Side-chain changes in a minibinder against a bacterial NAD(P)H dehydrogenase (quinone)

The target was a bacterial NAD(P)H dehydrogenase (quinone), or possibly one domain of it: MHNGGRCIHADDMPQILSEILQSDLLLFSFPLYCYGMPAPFKALIDRTVVLFSMTMQKVGERYEHVGQADYSKLRYLMICGCCFPNAAHNFEPAIAQFRLMFGSDSTIVTVSEAPMFNAPEAVTKPFLETMRTAGREYAQTGCISDETMAKLAVPMIPDDLYARICNGEH

The starting binder had 68 residues: MPDLDEERYRILLVFDLRGSSVVFARDRRDGSVKVFFVRPGEPPELVAEFPGDDSSIPSAPVFVREPR

Every structure and every effect on binding described here was computed, not measured.

Trial 1 made the changes L12I, V14H and V22Y in the starting binder, the first parent sequence. The old residues, all in strands, lay against target F117, R132 and L27, respectively. For this variant, the predicted affinity declined sharply. No reliable binding position emerged, perhaps because the larger histidine and tyrosine did not fit.

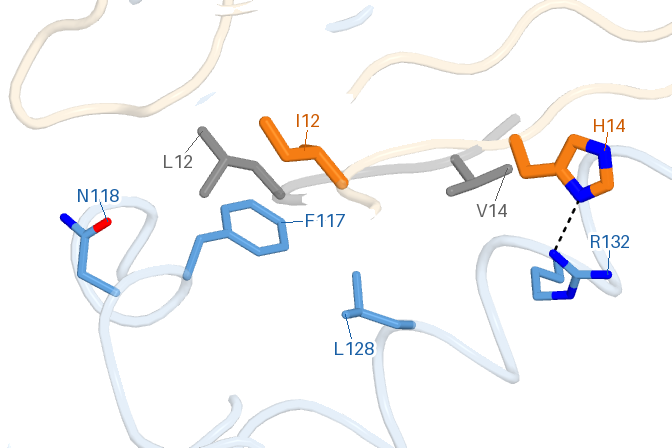
Binder V14H and L12I are shown near target F117 and R132, with old side chains gray, new ones orange and target residues blue. Here and below, any dashes link polar atoms that lie close in one sampled model; only those that persist from model to model count as bonds in the text.

Trial 2 combined L13F and V64I. Binder L13, in the first strand, touched target F117 and M131, while V64, in the fourth, formed backbone hydrogen bonds with target D24 and L25. The predicted effect on binding was detrimental. F13 added target I79 and I64 added target L27, but binder V62 lost L27. The extra bulk may have disturbed neighboring packing.

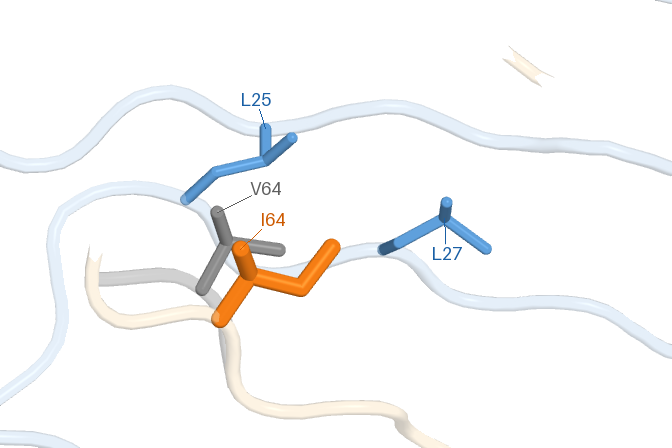
Binder V64I is shown with target L25 and L27.

Trial 3 paired L13A with P61E. Binder L13 rested on target F117 and M131, and fourth-strand P61 on target F28, F41 and L44. Were the binder to take on both, the predicted result would be a large loss of binding. The complex could not be modelled with confidence. Shortening one hydrophobic side chain and putting a charge against a hydrophobic patch could each have contributed.

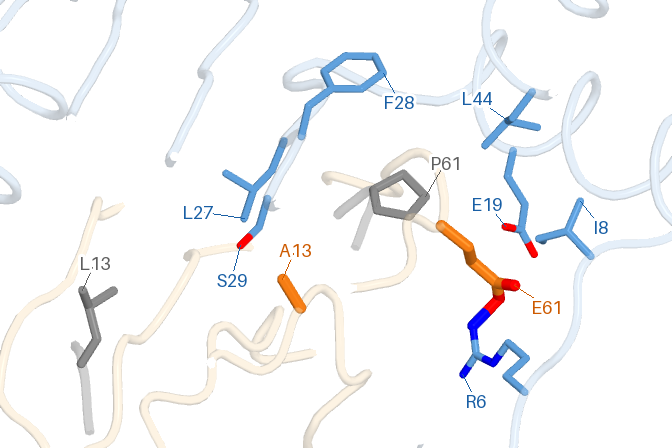
Binder P61E and L13A are shown with target residues including F28 and L44.

Trial 4 made two loop changes, M1Y and S55I. Binder M1 only grazed target R132, as S55 did target P31, A114 and P115. The variant's predicted affinity declined. Y1 stayed peripheral and I55 settled against target P31 and Y33, while binder I57 lost target G81. Contacts were mostly gained, so they did not readily explain the decline.

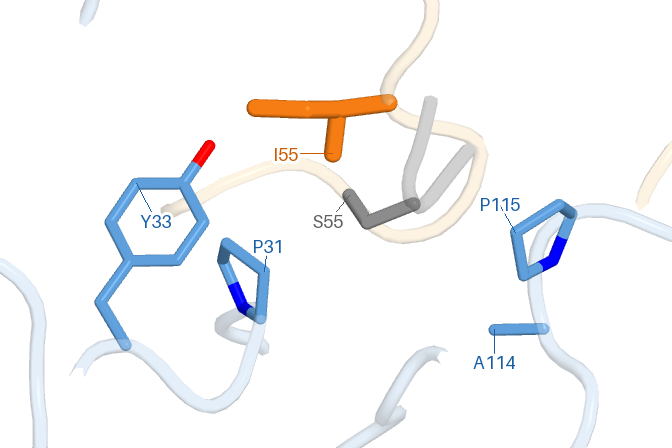
Binder S55I is shown with target P31, Y33, A114 and P115.

Trial 5 introduced M1R, R18H and E66Q, all in loops. Binder M1 and R18 brushed target R132 and A139, respectively, and the E66 backbone hydrogen-bonded to target D24. The computed effect on binding was detrimental. H18 gained a hydrogen bond to the target A139 backbone and Q66 kept the D24 bond. Binder V22 lost target L27, which may have outweighed the gain.

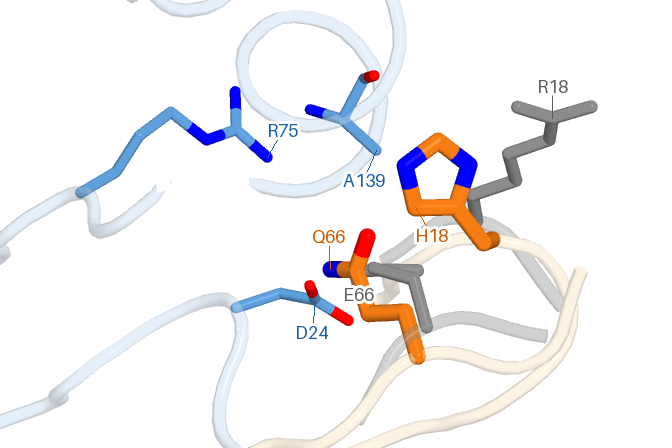
Binder R18H and E66Q are shown with target D24, R75 and A139.

Trial 6 tested F15Q and R26I. Binder F15, in the first strand, sat among target L77, M131, A134, G135 and Y138, and second-strand R26 hydrogen-bonded to target N118. Adopting both would be expected to weaken binding greatly. No dependable complex was obtained. Polar glutamine was probably a poor substitute for a ring in that hydrophobic pocket, although isoleucine also could not supply the arginine's hydrogen bond.

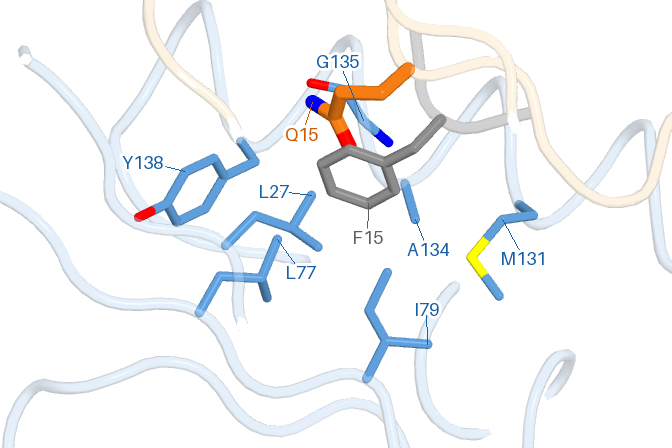
Binder F15Q is overlaid on the parent's pose, near target L77, M131 and Y138.

Trial 7 made the loop changes E49I and R65Y. Binder E49 scarcely reached target G4, while R65 lay against target Q22 and hydrogen-bonded to it. For this variant, the predicted affinity fell steeply. Its placement was uncertain, so new contacts could not be assigned. One possibility was that tyrosine could not reproduce the arginine's long, flexible polar contact.

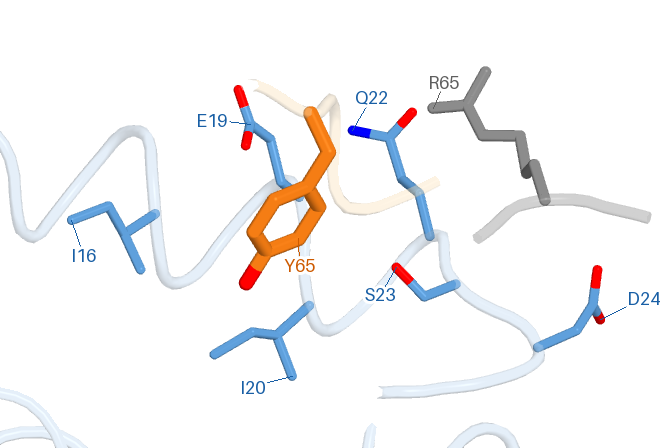
Binder R65Y is overlaid on the parent's pose, near target E19, Q22 and D24.

Trial 8 combined L17E with R65I. Binder loop residue L17 touched target L25, and R65 bonded to target Q22. The predicted effect on binding was strongly detrimental, again without a reliable complex. A second large loss involving R65 suggested that the arginine mattered, though a charge beside target L25 could also have been responsible.

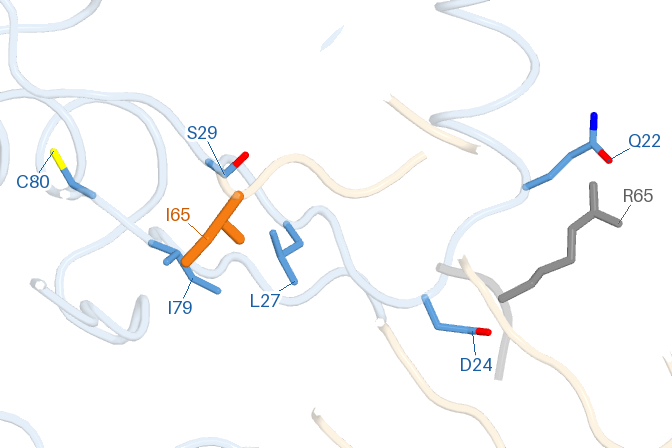
Binder R65I is overlaid on the parent's pose, with target residues including Q22 and D24.

Trial 9 paired I11M with V64I. Binder I11, in the first strand, grazed target L128, and V64 paired with the backbone of target D24 and L25. Taking on both would leave predicted binding about the same, and the parent sequence was kept. M11 remained marginal, I64 again reached target L27, and binder L13 lost target F117. Tolerance of V64I here made L13F the likelier cause of the decline in trial 2.

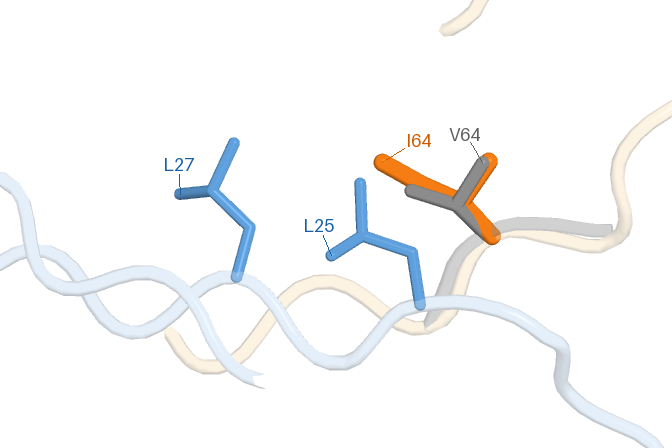
Binder V64I is shown beside target L25 and L27.

Trial 10 introduced L13V, D54N and S59N. Binder L13 touched target F117 and M131, loop residue D54 had no consistent partner, and fourth-strand S59 met target F41. The variant's computed affinity declined. V13 kept both partners, N54 brushed target A114 and P115, and N59 traded F41 for target P31 and P38. Binder I57 also lost target G81. Looser hydrophobic packing was a plausible cause.

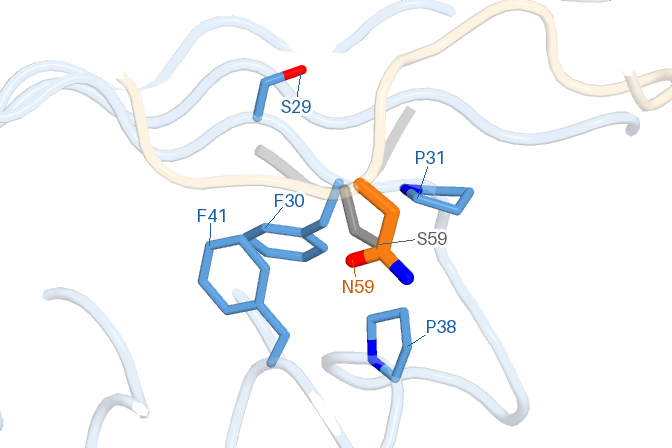
Binder S59N is shown with target P31, P38 and F41.

Trial 11 tested S59A and R68W. Binder S59 touched target F41, and the terminal R68 had no lasting contact. The predicted effect on binding was favorable, and the variant became the parent sequence. A59 met target F30 and F41, W68 lay against target R75, Y138 and A139, and binder P58 gained a backbone hydrogen bond with target F30. Alanine may have suited the aromatic patch while tryptophan covered new surface, but their contributions were not separated.

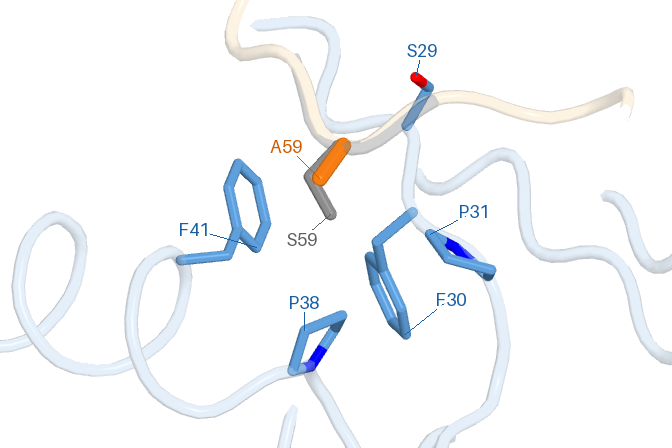
Binder S59A is shown with target residues including F30 and F41.

Trial 12 made V14A, A60V and W68R. Binder V14 and A60 formed backbone hydrogen bonds with target R132 and S29, respectively, and W68 covered target R75, Y138 and A139. With all three, little change in binding would be expected, so the parent sequence stayed. Both backbone bonds survived, and R68 formed a salt bridge with target D24. Either the tryptophan contributed little, or the salt bridge or the other changes made up for it.

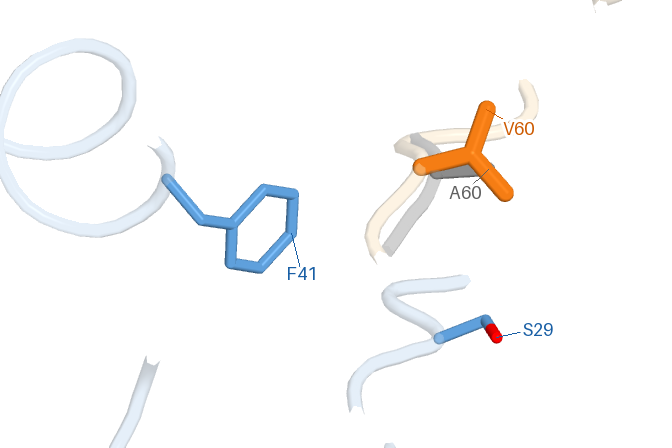
Binder A60V is shown with target S29 and F41.

Trial 13 combined I57V and A60N. Binder loop residue I57 nestled against target F30, G81 and F117, and A60 paired with target S29. For this variant, the predicted affinity dropped sharply. V57 moved to target Y33 and P38, and binder N60 and P58 both lacked the hydrogen bonds to S29. The loop and the start of the fourth strand appeared to have slipped, which either change could have caused.

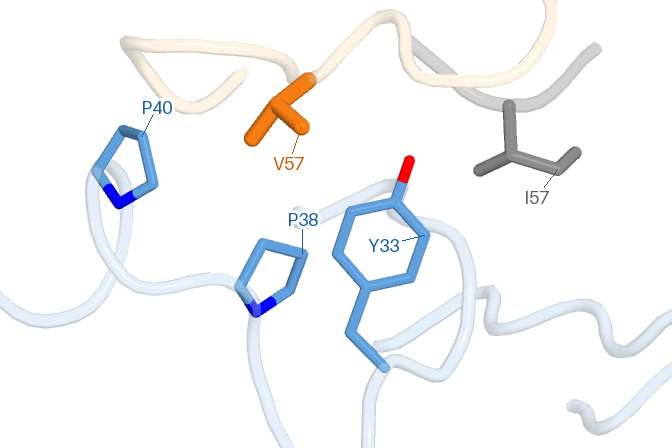
Binder I57V is shown near target Y33, P38 and P40, with the parent overlaid on the new pose.

Trial 14 made the loop changes R18E, S56L and W68Y. Binder R18 grazed target A139, S56 touched target F117, and W68 rested on target R75, Y138 and A139. The modelled effect on binding was detrimental. E18 stayed at the margin, and neither L56 nor Y68 held a steady contact. Lost packing at those two positions was a likely reason.

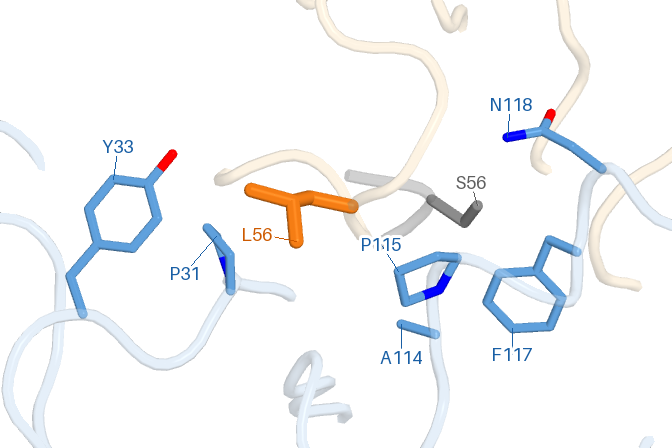
Binder S56L is shown with target A114, P115, F117 and N118.

Trial 15 tested V62P and E66D. Binder V62, in the fourth strand, met target L27 through both packing and backbone pairing, and the E66 backbone bonded to target D24. Were the binder to adopt both, a large loss of binding would be expected. No trustworthy placement was found. Proline has no backbone amide hydrogen to donate, so it probably broke the strand pairing, though E66D was not tested separately.

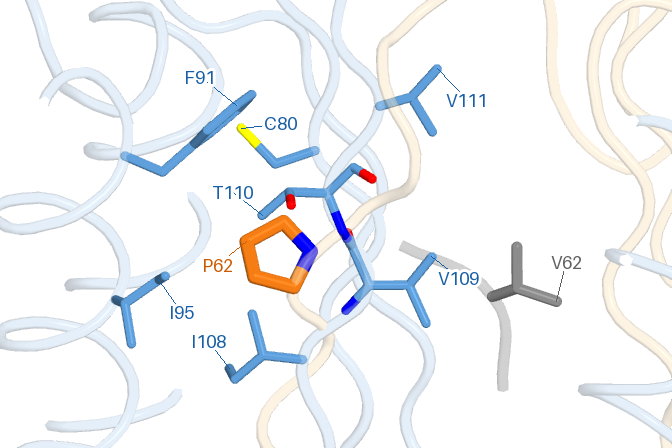
Binder V62P is overlaid on the parent's pose, with target residues including C80, V109 and V111.

Trial 16 made F15V and D16Q in the first strand. Binder F15 filled the pocket around target L77, M131 and Y138, and D16 formed salt bridges with target R132 and R136. The variant's predicted affinity held roughly steady, and the parent sequence was retained. V15 touched target L27 and M131, while Q16 hydrogen-bonded to R132 and kept the backbone bond with R136. Binder L13 gained target F117 and F127, so repacking may have offset the missing ring and charge.

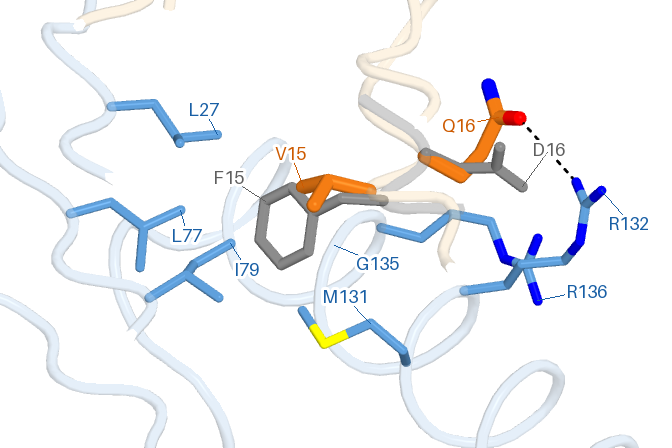
Binder F15V and D16Q are shown with target L27, M131, R132 and R136.

Trial 17 combined A60V and P61I. Binder A60 paired with target S29, and P61 lay on target F28, F41 and L44. The predicted effect on binding was favorable, and both changes entered the parent sequence. V60 kept the backbone bond, and I61 touched F28 and F41. No new contact explained the gain, but the two beta-branched residues may have stabilized the strand.

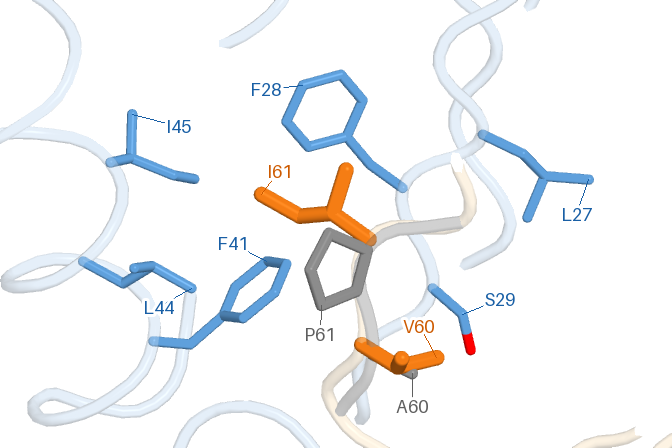
Binder P61I and A60V are shown with target F28, S29, F41 and L44.

Trial 18 introduced L13I, A48P and S56W. Binder L13 touched target F117 and M131, while loop residues A48 and S56 had no consistent partners in this parent sequence. Taking on all three would improve predicted binding, and they were carried forward. I13 added target F127, P48 met target R6, and W56 spread over target A114, P115, F117 and N118, although binder R26 lost its bond to N118. Broader packing probably helped, but no single change could be credited.

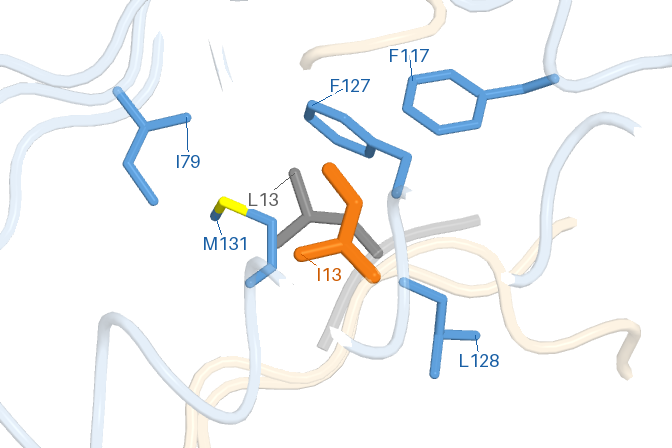
Binder L13I is shown with target F117, F127 and M131.

Trial 19 tested I11V, D16Y and V60Y. Binder I11 grazed target L128, D16 formed salt bridges with target R132 and R136, and V60 paired with target S29. For this variant, the predicted affinity declined greatly. Y60 kept its backbone bond, but Y16 lost the salt bridges and the backbone bond to R136, and binder V14 lost its bond to R132. Glutamine had preserved hydrogen bonding at position 16, so its loss here was a plausible cause, as was the bulk of Y60.

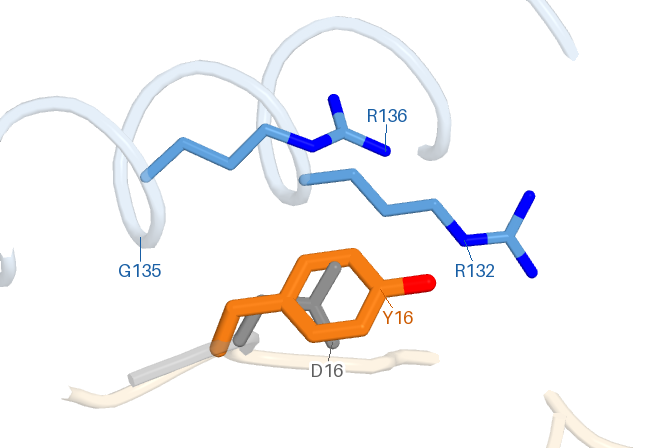
Binder D16Y is shown with target R132, G135 and R136.

The best design came from trial 18 and carried L13I, A48P, S56W, S59A, A60V, P61I and R68W. It had a confidently modelled interface and was predicted to bind far better than the starting binder.

Its sequence was: MPDLDEERYRILIVFDLRGSSVVFARDRRDGSVKVFFVRPGEPPELVPEFPGDDSWIPAVIVFVREPW

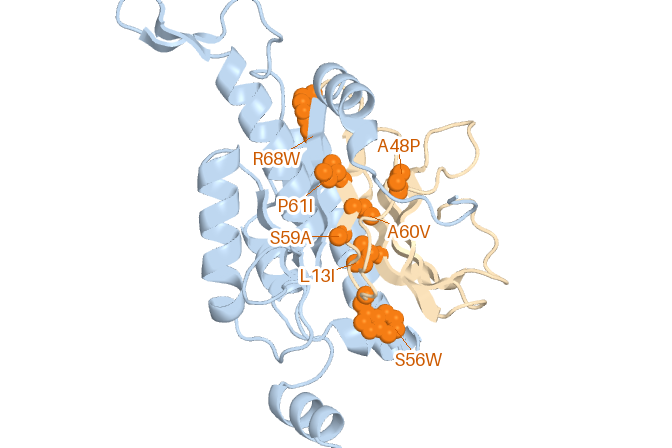
The final complex is shown with the target pale blue, the binder pale orange and side chains that differ from the start as orange spheres.

Overall, the predictions favored a binder whose residues 60, 62 and 64 paired, backbone to backbone, with the target strand from D24 to S29. Alanine at binder position 59, valine at 60 and isoleucine at 61 suited the stretch beside target F28, F30 and F41. In the binder's first strand, the predictions favored a medium aliphatic side chain at 13, a hydrophobic one at 15, and aspartate or glutamine at 16 to bond with target R132 and R136. The best design also kept binder I57 and R65, and extended its loop contacts with proline at 48 and tryptophans at 56 and 68.

The predictions disfavored variants with proline at binder position 62, glutamine at 15, glutamate at 17 or 61, asparagine at 59 or 60, tyrosine at 16 or 60, alanine, valine or phenylalanine at 13, or tyrosine or isoleucine in place of R65. Every trial combined changes, so each of these single-position preferences remained an inference.